# Fitting a minibinder to a bacterial pyridoxamine 5'-phosphate oxidase N-terminal domain protein

The surface covered by the binder was a largely nonpolar patch of loops, strand and helix, with lysines along one side. It belonged to a bacterial protein containing a pyridoxamine 5'-phosphate oxidase N-terminal domain.

Target sequence: MSQMIPESHKDLLEKPAFGNLGTLMTDGSPQVTPVWVDYDGKFVRFNSAKGRVKDKNVRRDPRVSISLQDPANPYRYLEVRGRVVEITEKGADDHINKLSQKYLGKLVYPFRQPGEVRVTYKIEPQKVSSMG

Starting minibinder, 77 residues: MSELERLMEEFEKKMKEKKPKTKKEVFDALEEVAKKYGIKLSKYQIAIQEERNEKGERVLLLALTDGNKTASARYVV

Structure prediction before any mutation:
Amino acid sequence: MSQMIPESHKDLLEKPAFGNLGTLMTDGSPQVTPVWVDYDGKFVRFNSAKGRVKDKNVRRDPRVSISLQDPANPYRYLEVRGRVVEITEKGADDHINKLSQKYLGKLVYPFRQPGEVRVTYKIEPQKVSSMG
Amino acid sequence: MSELERLMEEFEKKMKEKKPKTKKEVFDALEEVAKKYGIKLSKYQIAIQEERNEKGERVLLLALTDGNKTASARYVV
């Protein structure tokens, strides 16, 4: 059953806060890396390139967590635990450009590498907690 | 001094010179400094936030991380 993002901290998904994404390695150990995020009203989304460690991790085991700390207040945060329920290349180029505009103010993602395939991941929230 | 620390030190100087007013202008200034010193920004995650301080002034907050180290800088516009 999905969980609602509390109105008090929904801004942390809308402003350009880093999402510290936790995924599970093959041996079950956690990996945490920063990602850009957005929120479509139902899913927390992130974007990455096909073949990266986090891509492989979530394809193998969809359980994830993501922590967003307020960049202006280190004691304020939103934590979402959930599952990746969609992994798609469709629309992923538009998605990384939208994130680029949000985080950098750049209409086009400036760090695209030749041959890179962008991927959008949708996280369904299952447990939500917050502080601050 | 680490690469990230050097980047931020030179970026602070560039910000005083150019006094950027928007997220895009902040990013462009960072990119210019990175290019000058041969630093590849693509290895960092970068976030630029706009907020208002207690006096109602616009503030731009830049944060960069490679996953291990994080640096930030704050500018009143």

All structures and outcomes here are unverified predictions from a structural model, not measurements.

The binder's second helix and a loop lay against the target's Lys102 to Phe111 stretch. Its first strand made backbone hydrogen bonds to the target's Trp36 and Tyr103, and both strands covered target Phe18, Pro34 and Pro71. Each step made replacements in the running best, initially the starting design.

## Step 1: Lys24 to Ala, Gln49 to Ala

The model predicted improved binding for these replacements. Lys24, on the second helix, had sat near the target's Lys106, so alanine plausibly relieved repulsion between like charges. On the first strand, Ala49 kept glutamine's contacts with target Pro16 and Pro71. Both were carried forward.

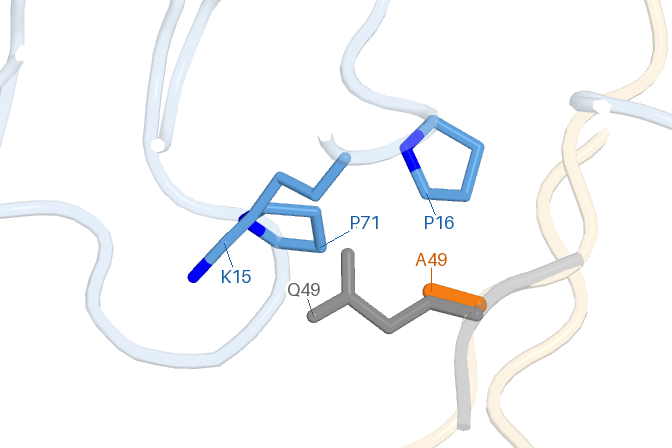
Gln49 to Ala near target Pro16 and Pro71, with the old side chain gray, the new one orange and target residues blue. Only one of the repeated predictions is pictured each time, with dashes for its possible hydrogen bonds; a bond that most other predictions lack is treated as absent in the text.

## Step 2: Ala47 to Phe, Ala49 to Ile

The computed verdict on this first-strand pair was greatly reduced binding. Ala47 had rested on target Phe18 and Tyr103. Phenylalanine also reached Pro34, Val35 and Trp36, while Ile49 added target Ala17 and Phe18. Binder Gln45 and Thr65 lost Phe18, suggesting that the bulk displaced neighbours.

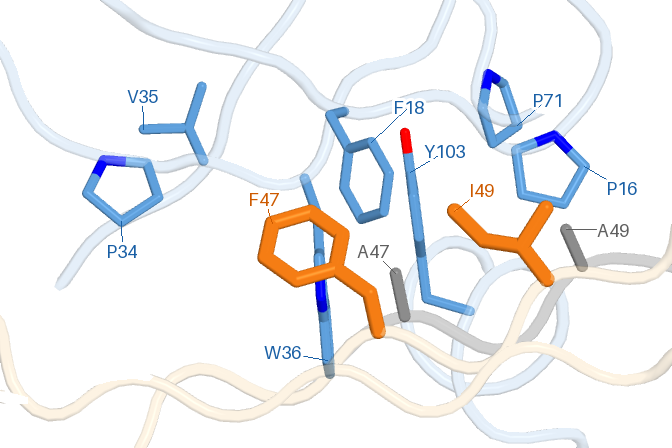
Ala47 to Phe and Ala49 to Ile among target Pro16, Phe18, Trp36 and Tyr103.

## Step 3: Ala24 to Lys, Leu41 to His

Against the running best, this variant was at a large disadvantage in predicted binding. It could not be placed reliably on the target. Lysine restored a charge present in the starting design, which had docked, so suspicion fell on swapping the loop's greasy Leu41, beside target Phe111, for polar histidine.

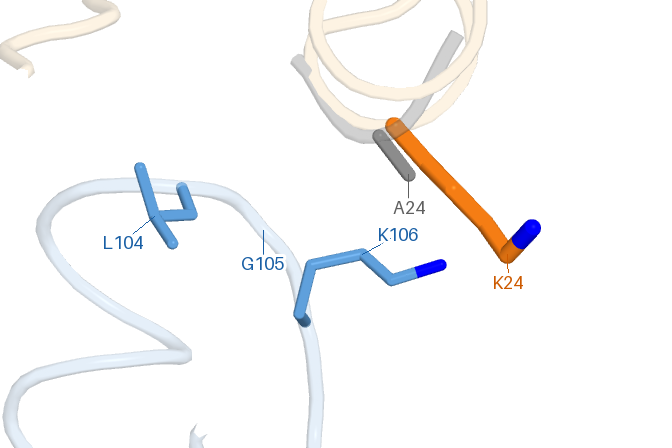
Ala24 to Lys, overlaid on the earlier design's pose, beside target Leu104, Gly105 and Lys106.

## Step 4: Lys23 to Met, Ser42 to Arg

This entry was classed as strongly destabilizing for modelled binding. Lys23, on the second helix, had hydrogen-bonded to the backbone of target Lys102, which methionine's side chain cannot do. Arg42 still met target Phe111, but put a long, charged group where a small loop residue had been.

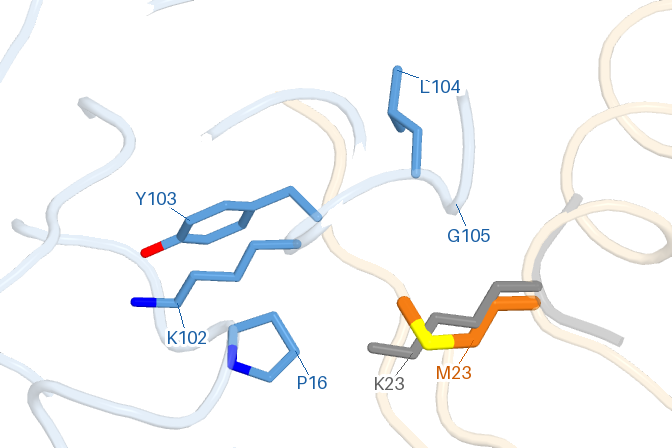
Lys23 to Met beside target Lys102, Tyr103 and Leu104.

## Step 5: Ala24 to Phe, Ile46 to Val

Once assessed, this binder was predicted to fall far short of the running best. Its position on the target was uncertain. Ile46, on the first strand, had lain against target Leu104 and Phe111. Shorter valine may have left a gap, or phenylalanine may have crowded a spot that Ala24 only grazed.

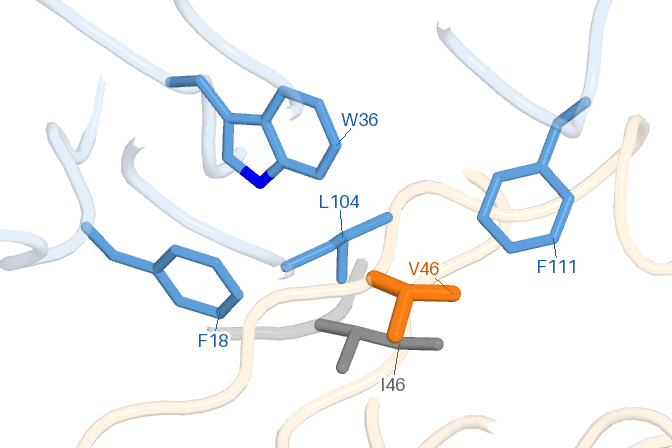
Ile46 to Val near target Trp36, Leu104 and Phe111.

## Step 6: Phe27 to Leu, Gln45 to His

Think of this pair as a large downgrade to predicted binding. From the second helix, Phe27 had spanned target Leu104, Lys106, Pro110 and Phe111. Leucine missed Pro110 and Phe111, probably for want of the broad ring. His45 kept glutamine's contacts with target Phe18 and Pro34.

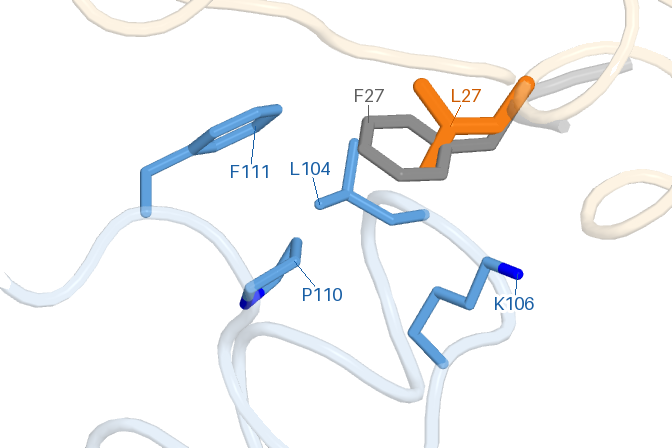
Phe27 to Leu facing target Leu104, Lys106, Pro110 and Phe111.

## Step 7: Gln45 to Met, Glu51 to Tyr

Model output for these first-strand replacements indicated improved binding. Flexible, nonpolar Met45 kept target Phe18 and Pro34 and extended to Val35 and Trp36. Tyr51 settled against target Ala72, which glutamate had only brushed. Either could have helped by burying nonpolar surface, and both entered the running best.

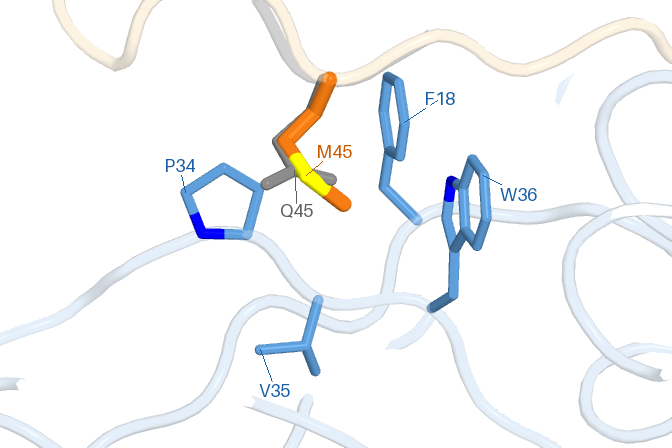
Gln45 to Met against target Phe18, Pro34, Val35 and Trp36.

## Step 8: Phe27 to Asn, Tyr51 to Arg

The verdict here was a steep fall in predicted binding. Small, polar Asn27 retained only target Leu104, and Arg51 scarcely reached target Ala72. Binder Glu31 took over a contact with target Phe111 as Ser42 lost one, but a carboxylate was probably a poor substitute for aromatic cover.

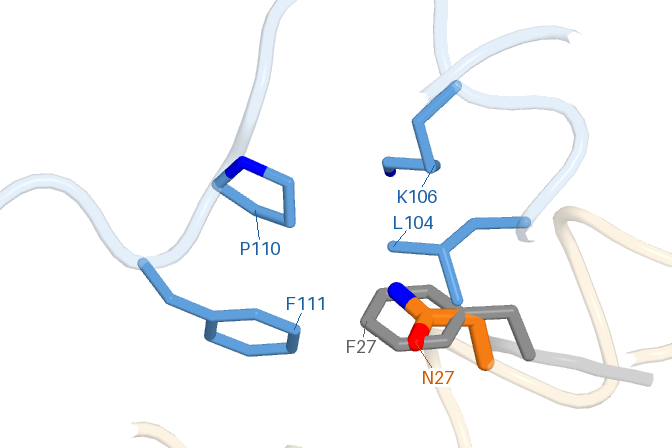
Phe27 to Asn opposite target Leu104, Pro110 and Phe111.

## Step 9: Glu50 to Asp, Thr65 to Ala

This variant and the running best roughly tied in modelled binding. Neither acid at first-strand position 50 held a lasting target contact. On the second strand, Ala65 gave up threonine's packing against target Phe18 and Pro34, which therefore seemed dispensable. Neither replacement was kept.

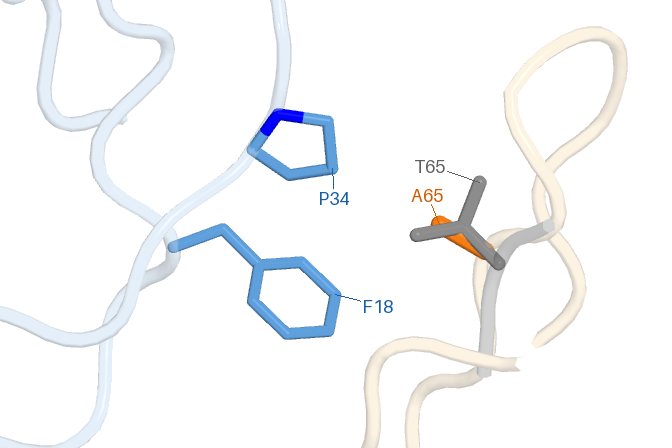
Thr65 to Ala near target Phe18 and Pro34.

## Step 10: Ser42 to Leu, Met45 to Asp

These changes were computed to be strongly destabilizing for binding. Asp45 lost target Val35 and Trp36 and set a charge against Phe18 and Pro34, where shedding water would likely be costly. Binder Thr65 also left that patch. Leu42, like serine, contacted target Phe111.

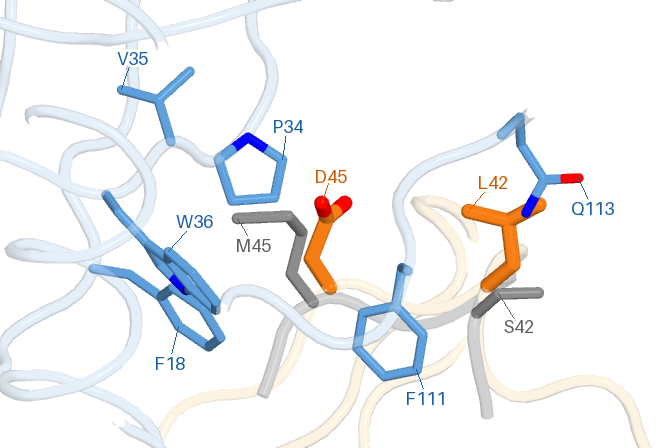
Met45 to Asp and Ser42 to Leu with target Phe18, Pro34, Trp36 and Phe111.

## Step 11: Ala24 to Gln, Ala47 to Leu

On assessment, this binder was expected to perform much like the running best. Uncharged Gln24 skimmed the target as alanine had. Leu47 added target Pro16 and Ala17, staying clear of the Pro34 to Trp36 stretch that phenylalanine had entered. The pair was not adopted.

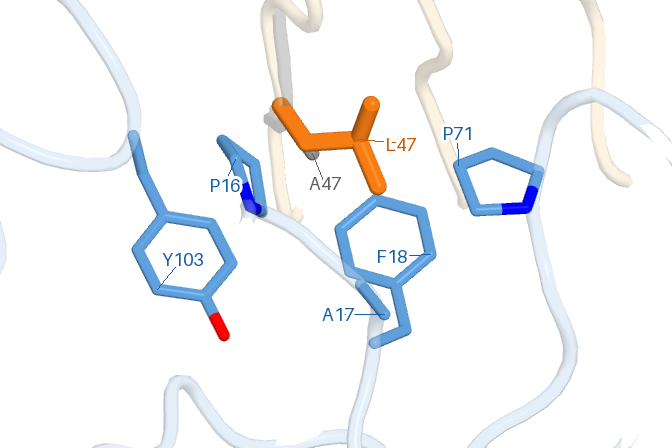
Ala47 to Leu among target Pro16, Ala17, Phe18 and Tyr103.

## Step 12: Lys23 to Arg, Met45 to Tyr

This pair amounted to a large downgrade in computed binding. Arg23 preserved the hydrogen bond to target Lys102. Tyr45 kept target Phe18 and Pro34 but lost Val35 and Trp36, perhaps because a rigid ring could not follow methionine's path.

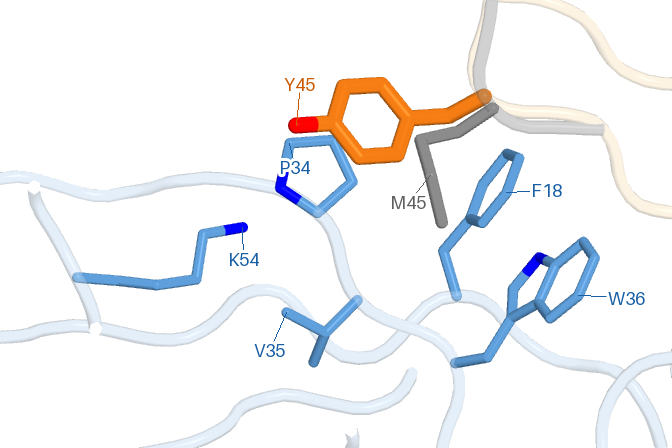
Met45 to Tyr beside target Phe18, Pro34, Val35 and Trp36.

## Step 13: Asp28 to Tyr, Thr65 to Ser

The model indicated impaired binding for these replacements. Asp28, on the second helix, had formed a salt bridge with target Lys106, whereas tyrosine found no stable partner. Ser65 lost target Pro34, but since alanine had been tolerated there, the missing salt bridge was the likelier cause.

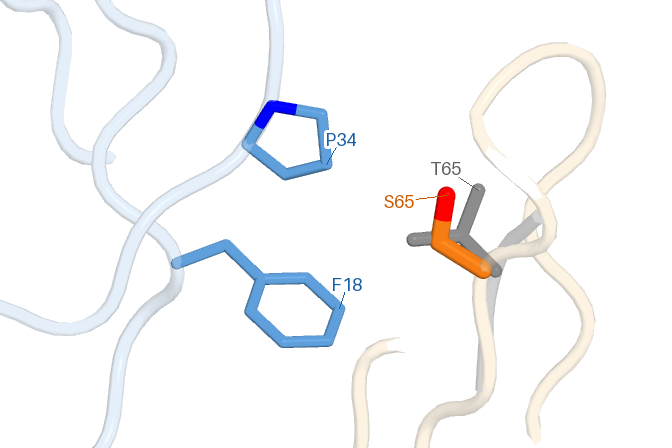
Thr65 to Ser next to target Phe18 and Pro34.

## Step 14: Ala49 to Phe, Tyr51 to Phe

The modelled verdict on these phenylalanines was reduced binding. Phe49 touched target Pro16 and Ala17 as well as Pro71, while Phe51, lacking tyrosine's hydroxyl, slipped away from target Ala72. Either crowding at 49 or the loss at 51 could have been responsible.

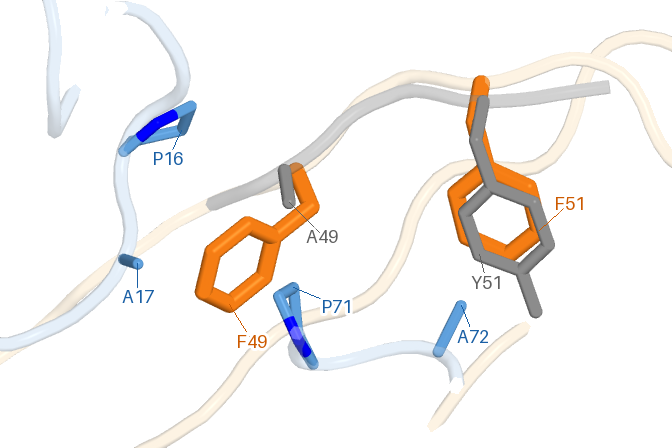
Ala49 to Phe and Tyr51 to Phe near target Pro16, Pro71 and Ala72.

## Step 15: Lys23 to Met, Ala24 to Ser

In predicted binding, the running best held the advantage over this variant. Met23 lay against target Tyr103, Leu104 and Gly105, but again lacked the hydrogen bond to Lys102. Ser24 changed no contacts, suggesting that the new packing did not repay the lost bond.

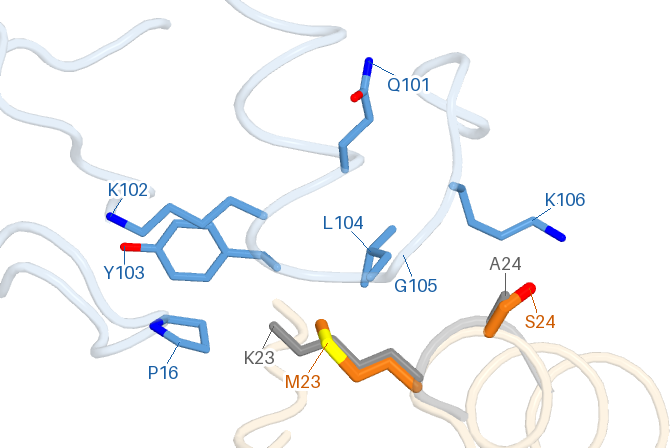
Lys23 to Met and Ala24 to Ser along target Lys102 to Lys106.

## Step 16: Phe27 to Ile, Leu41 to Arg

This entry came out as strongly destabilizing for predicted binding. No trustworthy arrangement of the complex emerged. Both original residues had covered target Phe111, so removing a ring and introducing a charge may have undone that nonpolar cluster.

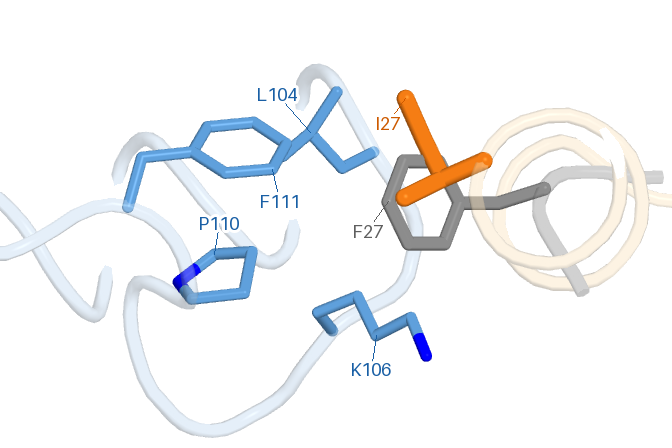
Phe27 to Ile near target Leu104, Lys106, Pro110 and Phe111.

## Step 17: Leu41 to Phe, Ala47 to Phe

Assessed in the model, this binder badly underperformed the running best. Phe41 maintained contact with target Phe111. Phe47 again reached target Pro34, Val35 and Trp36, and binder Met45 and Thr65 lost Phe18. The echo of step 2 suggested crowding by the ring at 47.

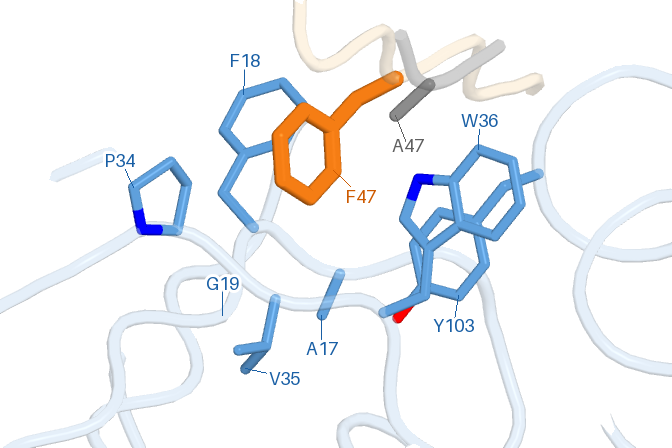
Ala47 to Phe among target Phe18, Pro34, Trp36 and Tyr103.

## Step 18: Ala47 to Val, Tyr51 to Ile

Think of these replacements as a downgrade to expected binding. Val47 added target Pro16 to alanine's partners, and Ile51 still met target Ala72. The contacts did not explain the decline.

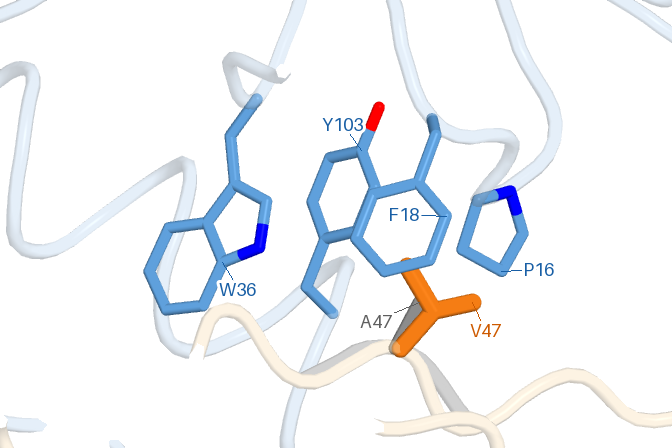
Ala47 to Val beside target Pro16, Phe18 and Tyr103.

## Step 19: Phe11 to Thr, Ala63 to Met

Model output for this pair predicted improved binding. On the second strand, Met63 bridged target Phe18 and Pro71, where alanine had reached only Phe18. That seemed the likelier source of the gain, since position 11, on the first helix, had no persistent target contact with either residue. Both were kept.

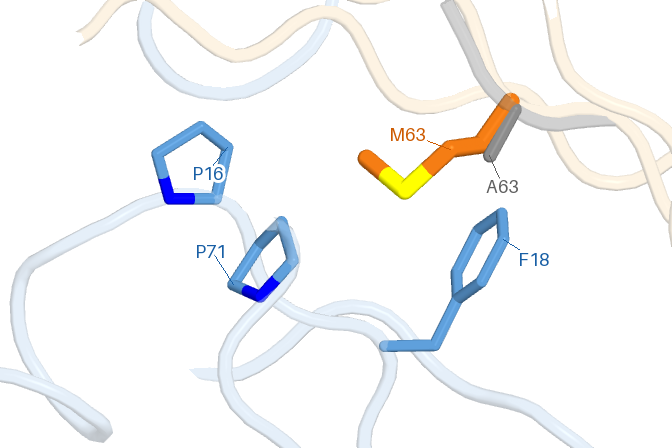
Ala63 to Met near target Pro16, Phe18 and Pro71.

## The resulting design

Step 19 gave the overall best design, with a confidently modelled interface and far better predicted binding than the start. It carried Phe11 to Thr, Lys24 to Ala, Gln45 to Met, Gln49 to Ala, Glu51 to Tyr and Ala63 to Met.

Final sequence: MSELERLMEETEKKMKEKKPKTKAEVFDALEEVAKKYGIKLSKYMIAIAEYRNEKGERVLLLMLTDGNKTASARYVV

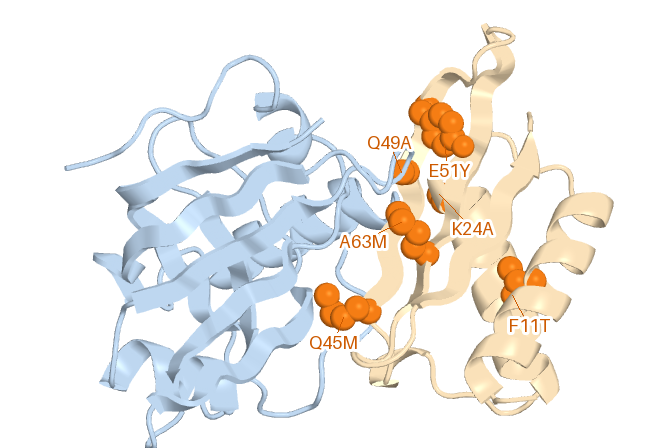
The whole final complex, with the target pale blue, the binder pale orange and side chains that differ from the start as orange spheres.

## What this target wants from a binder

Replacements always came in pairs, so preferences at single positions remained inferences. The predictions favored nonpolar cover for the target's Leu104 and Phe111, supplied by the binder's aromatic Phe27 and aliphatic Leu41 and Ile46, with small Ser42 alongside. They also favored keeping the polar anchors: binder Lys23 to the backbone of target Lys102, and binder Asp28 to target Lys106. Backbone hydrogen bonds from binder Ile46 and Ile48 to target Trp36 and Tyr103 held the first strand in place.

Around target Phe18, the preferred design had flexible methionines at binder positions 45 and 63 and alanines at 47 and 49, with Tyr51 against target Ala72. Leucine was tolerated at 47, and Thr65 appeared less important.

The predictions argued against smaller side chains at binder position 27, polar ones at 41, a charge or ring at 45, a ring at 47, and a positive charge at 24, near target Lys106. They favored added bulk where it reached nonpolar surface without displacing its neighbours.